Designing a minibinder against fumarylacetoacetate hydrolase

The binder covers a surface of bacterial fumarylacetoacetate hydrolase made mostly of loops, with a few residues from strands and a short stretch of helix. Acidic side chains lie here among leucines, prolines and small polar groups.

Target sequence: MQLIRFEKSGKIFNGKVDGDEIEVIEGDIFKGEIEPNNQFFHLAEVDILPPVQPSSMLALAKNYGSHLQGDAPPKQPEPFYKTLSSLTGHLDDIVIPRDSKKVDAESELVVVMGRLAKNVKLEEAFDYVLGYTCGNDVSARDWQKDDKSWWRAKSSDTFSPIGPFLTMGIDPENLDITGRINGNIVQSCNTSEMIWSIPKTIEFITKYVTLFPGDCIFTGTSGTAGQIRPGDLVEVEIEKVGLLKNRCV

The binder has 63 residues and meets this surface mainly through its first helix.

Starting binder sequence: NHRYRNLRRQFFIYKRYGMKYPFIGFLDNDFGFSEEDGEEIYDLLENNRFTEDDYERFLERRR

Backbone model:
């Protein structure tokens, strides 16, 4: 099942996607309330928004073996924050800061929390997940190296695209991820290659911080990321989840 | 117009979090609008009165 948030004529809607058609839904999706109301739109008629409105976003460093670059695997999940002002959606522009020397796209599966989560046990972790979306953990590598914290390296405006849909009722543990720049594949991996599993990541994070319904976890990126520049088109495609597209300016 | 639609989508994202002044900053950084024009654009958007014709007029007013 794929859910969407969208805008039409100044009004915000939730919908259920089937091909290119959207049926408007009512109710609180975090309570399992998905109530079709017999109103329909075509995907081309609407402005697609981020599929959820998180109170926080976290991402994992070094969660794929191909991304370790000779380092030892981390002994535990290594989360960092992407702050809310960086959030953007499908078809929105990624703004490349003129004073950064190298900005990369990072194709990632995003976990969307469905429930208030604190001290979540490993075996219960998937009960706290609502679904998944595509994400791009946009990263300014020079700032990541030079600064003591990754604040602007990871959280500059537009550095957290997510979307286009919230995908529910899938197994996330064996999905192909394909990252493209201008139609050329620059990343290709599978979610089975994660060093730290989604359940372990949720257990570890919620030991220390509370996660709320709609909160996002970017689960890491593979290999060598591709540099993005003004004029580029970036794509993150995840099997059964969707295809996220953003232009760079 | 892709740029106009992008502006509108980002408004709805920032409005949800009460981020008026970060949105005005985005308008400067991405579109080159002055702070005064950004305030006016925000007010029009908040009242659902920011049309594509308005957007083109603000583009013409840029330095």
């Amino acid at each position: 099942m794929q859910l969407i948030r969208f805008e039409k004529s100044g009004k915000i809607f939730n919908g259920k996607v089937d091909g290119d058609e959207i049926e408007v839904i009512e109710g609180d999706i975090f309570k399992g309330e998905i109530e079709p109301n017999n109103q329909f739109f075509h995907l081309a008629e609407v402005d697609i928004l981020p599929p959820v409105q998180p109170s926080s976003m976290l991402a994992l460093a070094k969660n794929y073996g191909s991304h370790l670059q000779g380092d030892a695997p981390p002994k535990q999940p290594e989360p960092f924050y992407k702050t809310l002002s960086s959030l953007t959606g499908h078809l929105d522009d990624i703004v490349i800061p003129r004073d950064s020397k190298k900005v990369d796209a990072e194709s990632e599966l995003v976990v969307v929390m469905g429930r208030l989560a604190k001290n979540v046990k490993l075996e219960e972790a998937f009960d706290y997940v609502l679904g998944y979306t595509c994400g791009n953990d946009v990263s300014a590598r020079d700032w990541q190296k030079d600064d003591k914290s990754w604040w602007r390296a990871k959280s500059s405006d537009t550095f957290s695209p997510i979307g286009p849909f919230l995908t529910m009722g899938i197994d996330p543990e064996n999905l192909d991820i394909t990252g493209r720049i201008n139609g050329n594949i620059v990343q290709s991996c599978n979610t089975s290659e994660m060093i730290w599993s989604i359940p372990k990541t949720i257990e570890f994070i919620t030991k220390y911080v509370t996660l709320f319904p709609g909160d996002c976890i970017f689960t890491g990126t593979s290999g060598t990321a591709g540099q993005i520049r003004p004029g580029d088109l970036v794509e993150v495609e995840i099997e059964k989840v969707g295809l996220l597209k953003n232009r760079c300016v | 117009n892709h740029r106009y639609r992008n502006l509108r989508r980002q408004f709805f994202i920032y409005k949800r979090y009460g981020m008026k002044y970060p949105f005005i900053g985005f308008l400067d950084n991405d579109f080159g609008f002055s702070e005064e024009d950004g305030e006016e654009i925000y007010d029009l958007l908040e009242n659902n009165r920011f049309t594509e014709d308005d957007y083109e007029r603000f583009l013409e007013r840029r330095r």

All structures and outcomes here are computed, not measured, with each effect reflecting how a model rates the predicted interface. Each variant is made from, and compared with, the working design, meaning the best design up to that point.

1. Problem: What happens when binder Arg3, in the first helix, changes to Glu? Solution: The result is a predicted loss. Arg3 forms a salt bridge with target Asp93, whereas the Glu variant cannot be placed with confidence. Repulsion between the two acids is a plausible cause.

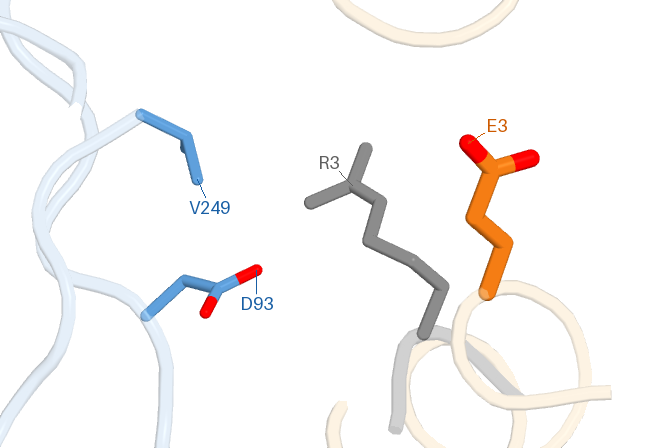
Arg3 to Glu beside target Asp93 and Val249, with the old side chain gray, the new one orange and target residues blue. Each close-up shows one of several predicted models, with close polar atoms joined by dashes; the discussion ignores those that don't recur across predictions.

2. Problem: How does the binder fare with His2 to Tyr and Arg8 to Tyr, both in the first helix? Solution: Together they bring a predicted loss. In the working design, His2 hydrogen-bonds to target Asp93 and Arg8 pairs with target Glu7. The variant's binding position is uncertain. Tyrosine cannot supply the positive charge of Arg8, but this pair does not show which replacement is responsible.

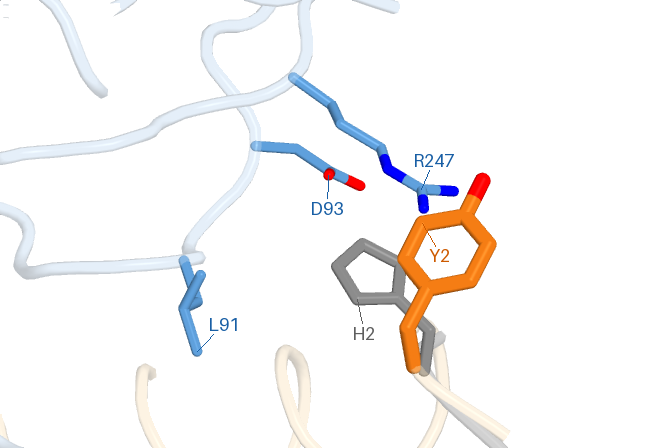
His2 to Tyr, overlaid on the working design's pose, with target Leu91, Asp93 and Arg247.

3. Problem: What is the effect of Asn29 to Tyr in the binder's second helix? Solution: A loss is predicted. Asn29 only grazes target Asp157, and with Tyr the model finds no reliable arrangement of the complex. The contacts do not explain this result.

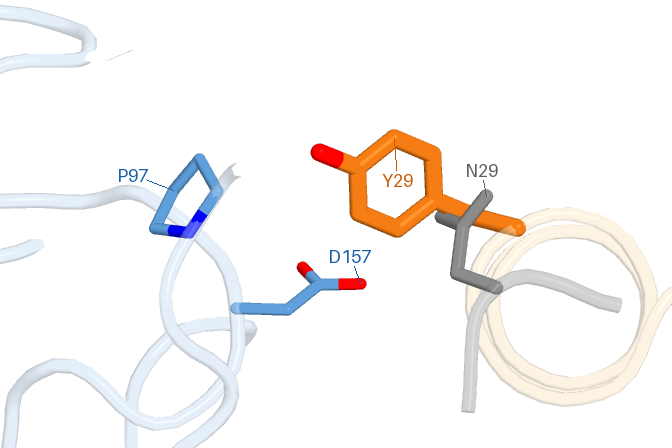
Asn29 to Tyr, with target Pro97 and Asp157.

4. Problem: What follows from Arg16 to Ala, late in the binder's first helix? Solution: This is a large predicted gain, and the variant becomes the working design. Arg16 hydrogen-bonds to target Gln53 and rests against it. Ala gives up the side-chain bond but stays in contact, and binder Tyr17 now also lies against Gln53. A small side chain may let this end of the helix settle more closely onto the target loop.

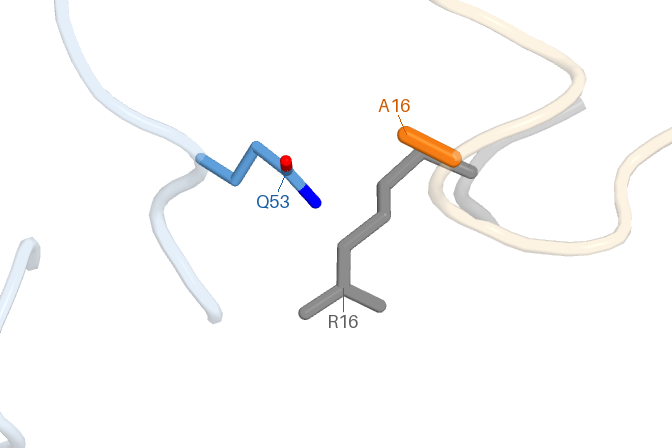
Arg16 to Ala, with target Gln53.

5. Problem: How does Tyr14 to Val, in the first helix, affect the binder? Solution: It gives a predicted loss. Tyr14 leans on target Ser85 and hydrogen-bonds to its backbone, while Val makes no consistent contact. Valine is probably too short to span the gap, and it has no hydroxyl to offer.

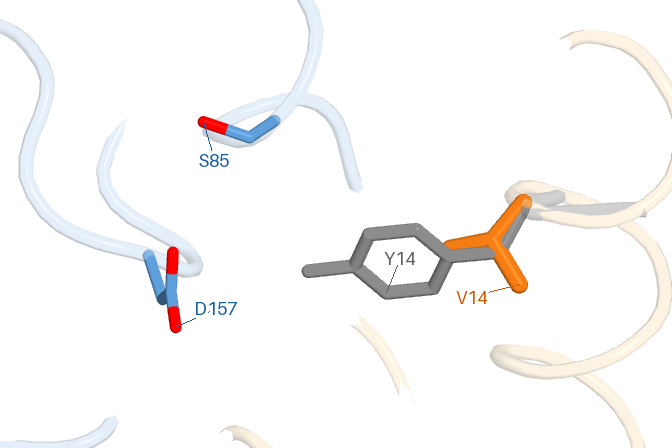
Tyr14 to Val, with target Ser85 and Asp157.

6. Problem: What if binder Arg9, midway along the first helix, changes to Tyr? Solution: The predicted loss is large. Arg9 forms salt bridges with target Asp47 and Asp92, lies against both and against Leu49, and hydrogen-bonds to the Leu91 backbone. The Tyr variant has no dependable placement. Arginine's long stem and charged tip seem to suit this site in a way that a neutral ring cannot.

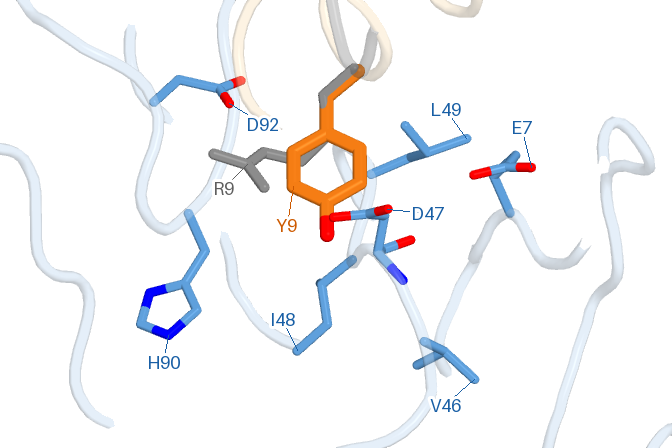
Arg9 to Tyr, overlaid on the working design's pose, with target Glu7, Val46, Asp47, Ile48, Leu49, His90 and Asp92.

7. Problem: What does His2 to Asn do at the start of the binder's first helix? Solution: The prediction is essentially unchanged, and the working design keeps His2. Asn drops the hydrogen bond to target Asp93 and finds no regular partner, but binder Asn6 picks up a bond to the same aspartate. The new bond may compensate, or the old one may matter little.

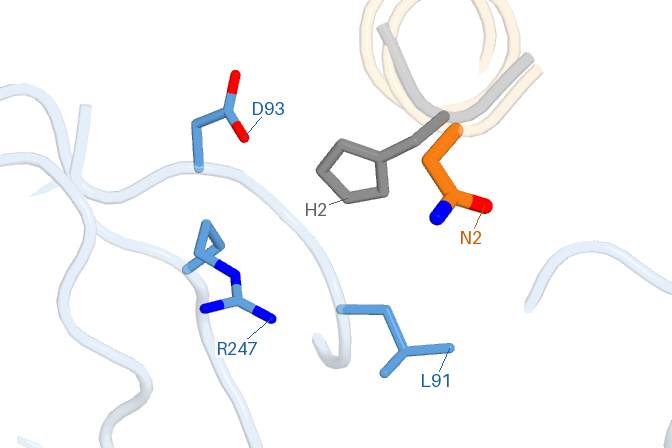
His2 to Asn, with target Leu91, Asp93 and Arg247.

8. Problem: What comes of Phe12 to Gly in the binder's first helix? Solution: A large predicted loss follows. The Phe12 ring covers target Glu7, Gly10, Ile12 and Leu49, and without it the model is unsure where the binder sits. Glycine removes that packing surface and also tends to destabilize helices, so either effect could contribute.

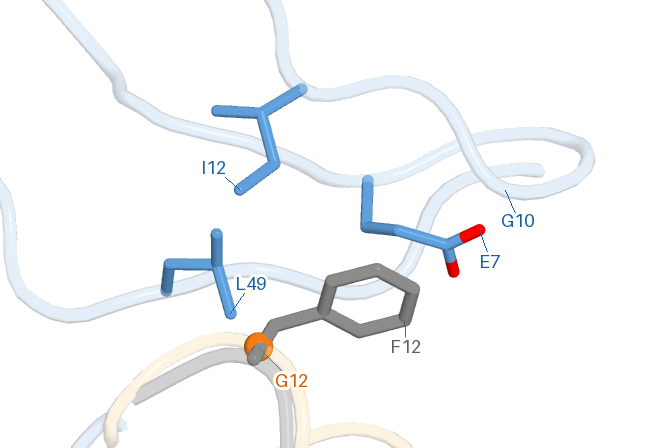
Phe12 to Gly, with target Glu7, Gly10, Ile12 and Leu49.

9. Problem: How do Gln10 to Ser and Ala16 to Glu act together in the binder's first helix? Solution: They produce a large predicted loss. Gln10 hydrogen-bonds to target Thr88 and the Leu87 backbone, and the shorter Ser holds neither. Glu16 keeps the contact with target Gln53, touches target Ile12 and adds a salt bridge to target Arg5, while binder Tyr14 loses its packing against target Ser85. A new salt bridge thus does not ensure a better design, though the two replacements cannot be judged separately.

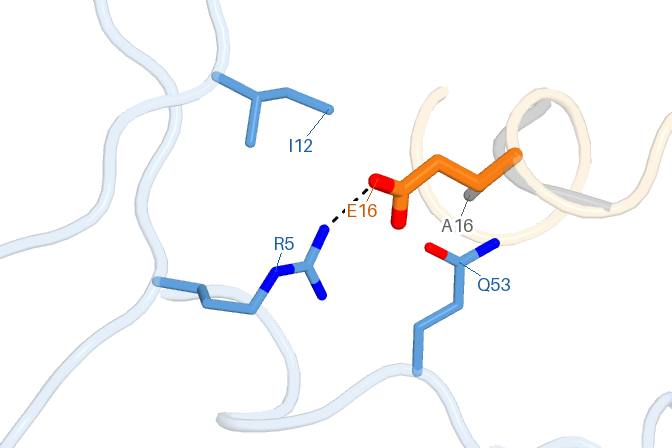
Ala16 to Glu, with target Arg5, Ile12 and Gln53.

10. Problem: What happens with Arg9 to Met plus Phe12 to Tyr in the binder's first helix? Solution: The pair shows a large predicted loss. Met has no charge to replace the salt bridges from Arg9 to target Asp47 and Asp92. Tyr adds a hydroxyl to the ring that otherwise sits against target Ile12 and Leu49. No trustworthy pose emerges. Variant 6 makes the missing arginine a likely factor, but the share of Tyr12 is unknown.

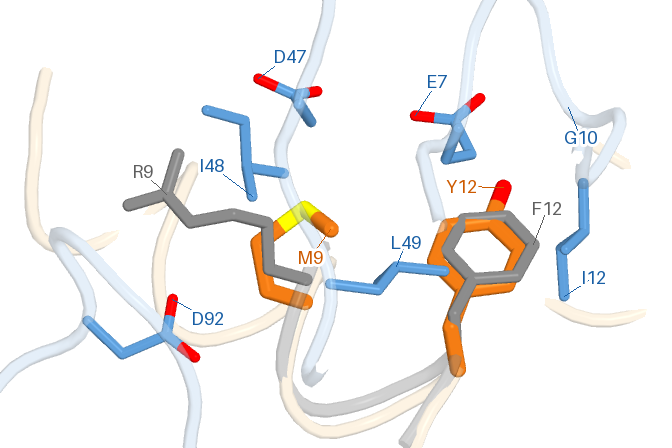
Arg9 to Met and Phe12 to Tyr, with target Glu7, Gly10, Ile12, Asp47, Ile48, Leu49 and Asp92.

11. Problem: How does the binder respond to Ile13 to His in its first helix? Solution: The model predicts a large loss. Ile13 nestles against target Pro50, Leu87 and Thr88. His keeps only Leu87 of these and adds a hydrogen bond to the target Leu84 backbone, while binder Gln10 loses its bond to the Leu87 backbone. This largely nonpolar patch appears to prefer a branched aliphatic side chain to a polar ring.

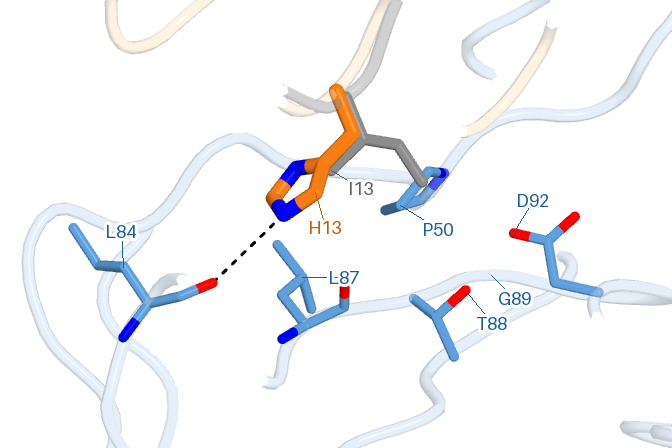
Ile13 to His, with target Pro50, Leu84, Leu87, Thr88, Gly89 and Asp92.

12. Problem: What is the outcome of Arg8 to Leu in the binder's first helix? Solution: It is a predicted loss. The salt bridge from Arg8 to target Glu7 disappears, and Leu makes no lasting contact in its place. Leucine suits helices well, so the missing charge and reach are the likelier explanation, consistent with variant 2.

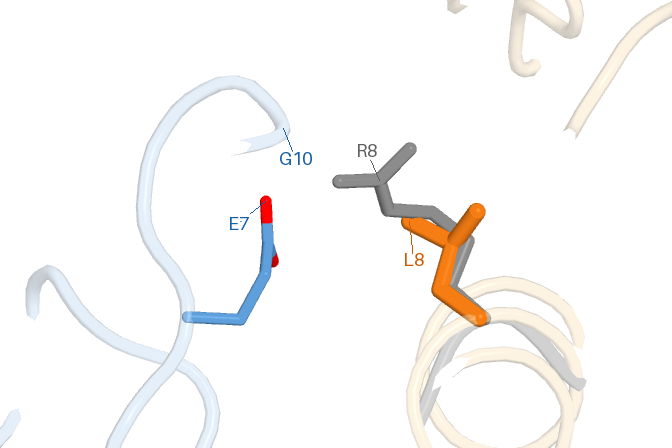
Arg8 to Leu, with target Glu7 and Gly10.

13. Problem: What if binder Arg3, in the first helix, changes to His? Solution: This replacement leads to a predicted loss. The salt bridge with target Asp93 dwindles to a faint touch. Binder Gln10 gains a hydrogen bond to target Asp92, but binder Asn6 stops packing there, and Gln10 and Tyr14 lose their bonds to the target backbone. As in variant 1, removing positive charge near Asp93 may unsettle the helix.

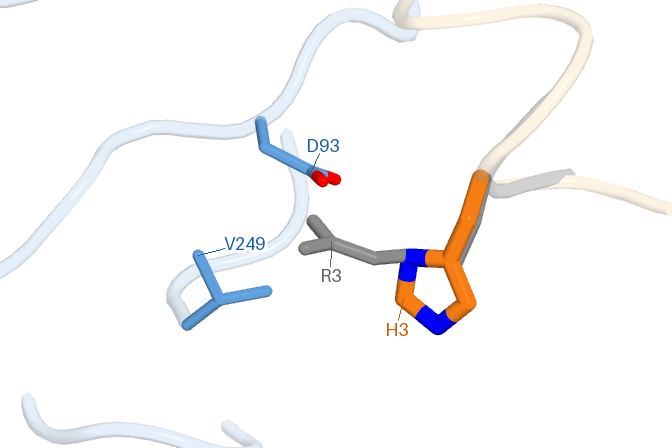
Arg3 to His, with target Asp93 and Val249.

14. Problem: What does Asp30 to Arg do in the binder's second helix? Solution: It yields a predicted gain and is carried into the working design. Asp30 touches target Val95 but holds a negative charge close to target Asp93. Arg instead forms a salt bridge with Asp93 and reaches target Val249. Binder Asn6 gains a hydrogen bond to target Asp92, while binder Arg3 loses its own bridge to Asp93. Relief of the repulsion probably outweighs that cost.

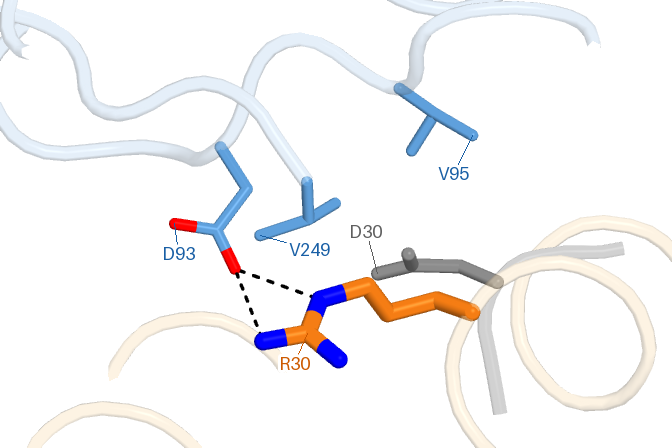
Asp30 to Arg, with target Asp93, Val95 and Val249.

15. Problem: How does the binder fare with Asn29 to Tyr and Arg30 to Tyr, side by side in the second helix? Solution: A gain is predicted, and both replacements join the working design. Asn29 merely brushes target Val95, whereas Tyr29 lies against Val95 and Asp157. Tyr30 trades the salt bridge with target Asp93 for a hydrogen bond and covers Asp93, Val95 and Val249. The rings plausibly help by burying the valines. Neither earns sole credit, and since Tyr29 is a predicted loss beside Asp30 in variant 3, its value may depend on the rest of the binder.

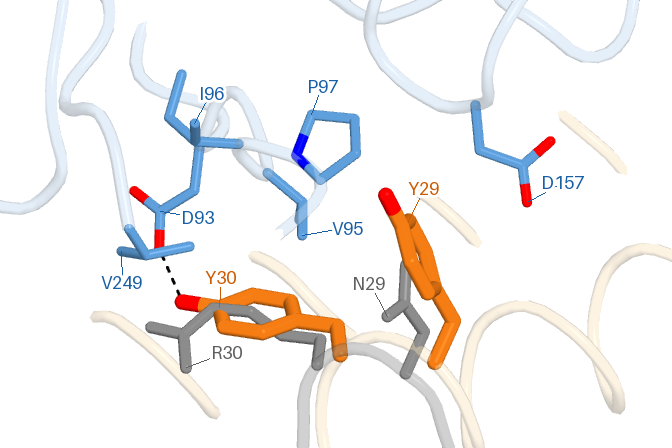
Arg30 to Tyr and Asn29 to Tyr, with target Asp93, Val95, Ile96, Pro97, Asp157 and Val249.

16. Problem: What follows from Asn6 to Met in the binder's first helix together with Phe26 to Ser in its second? Solution: The combination gives a large predicted loss. Asn6 hydrogen-bonds to target Asp92 and the Asp93 backbone, while Met touches both residues without those bonds. Ser26 gives up the light contact of Phe26 with target Asp157 and Thr158. Binder Arg3 regains its salt bridge, among other new contacts, but Arg9, Gln10 and Ile13 each lose a contact with target Asp92 or Leu87. The cause may be the lost polar bonds, a role for Phe26 in the binder's fold, or both.

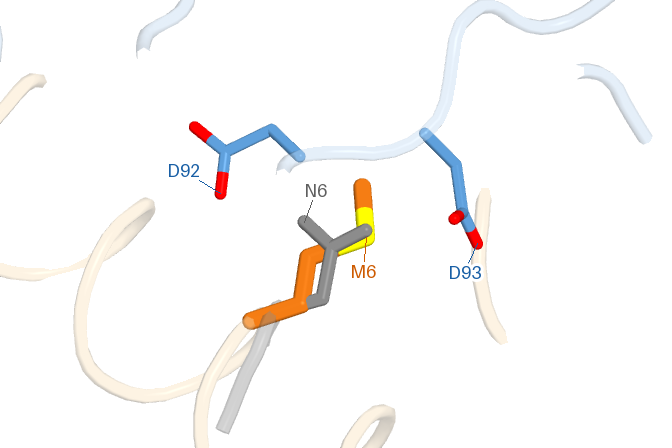
Asn6 to Met, with target Asp92 and Asp93.

The best design overall is variant 15, a large predicted gain over the start, with a confidently modelled interface. Relative to the start, it carries Arg16 to Ala, Asn29 to Tyr and Asp30 to Tyr.

Final binder sequence: NHRYRNLRRQFFIYKAYGMKYPFIGFLDYYFGFSEEDGEEIYDLLENNRFTEDDYERFLERRR

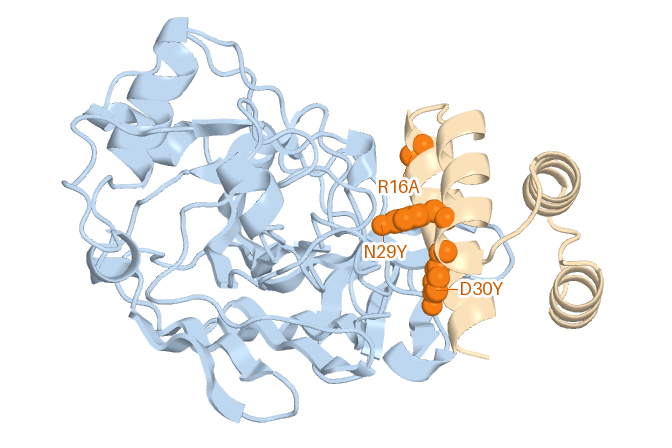
The whole final complex, with the target pale blue, the binder pale orange and the side chains that differ from the start as orange spheres.

On this target, the predictions favor a first helix that matches the acidic residues with positive and polar side chains. Binder Arg9 engages target Asp47 and Asp92, and binder Arg8 pairs with target Glu7. Binder Asn6 and Gln10 supply hydrogen bonds to the target loop from Leu87 to Asp93, although their importance is inferred from paired replacements only.

For packing, the predictions favor an aromatic ring at binder position 12, a branched nonpolar side chain at 13, a tyrosine at 14 that reaches target Ser85, and a small residue at 16 beside target Gln53. On the second helix, they favor tyrosines together at 29 and 30, covering target Val95 and Val249 with a hydrogen bond to Asp93.

The predictions argue against acidic side chains at binder positions 3 and 30 near target Asp93, neutral replacements at 8 and 9, glycine at 12, a polar ring at 13, a short side chain at 14 and a long, charged one at 16.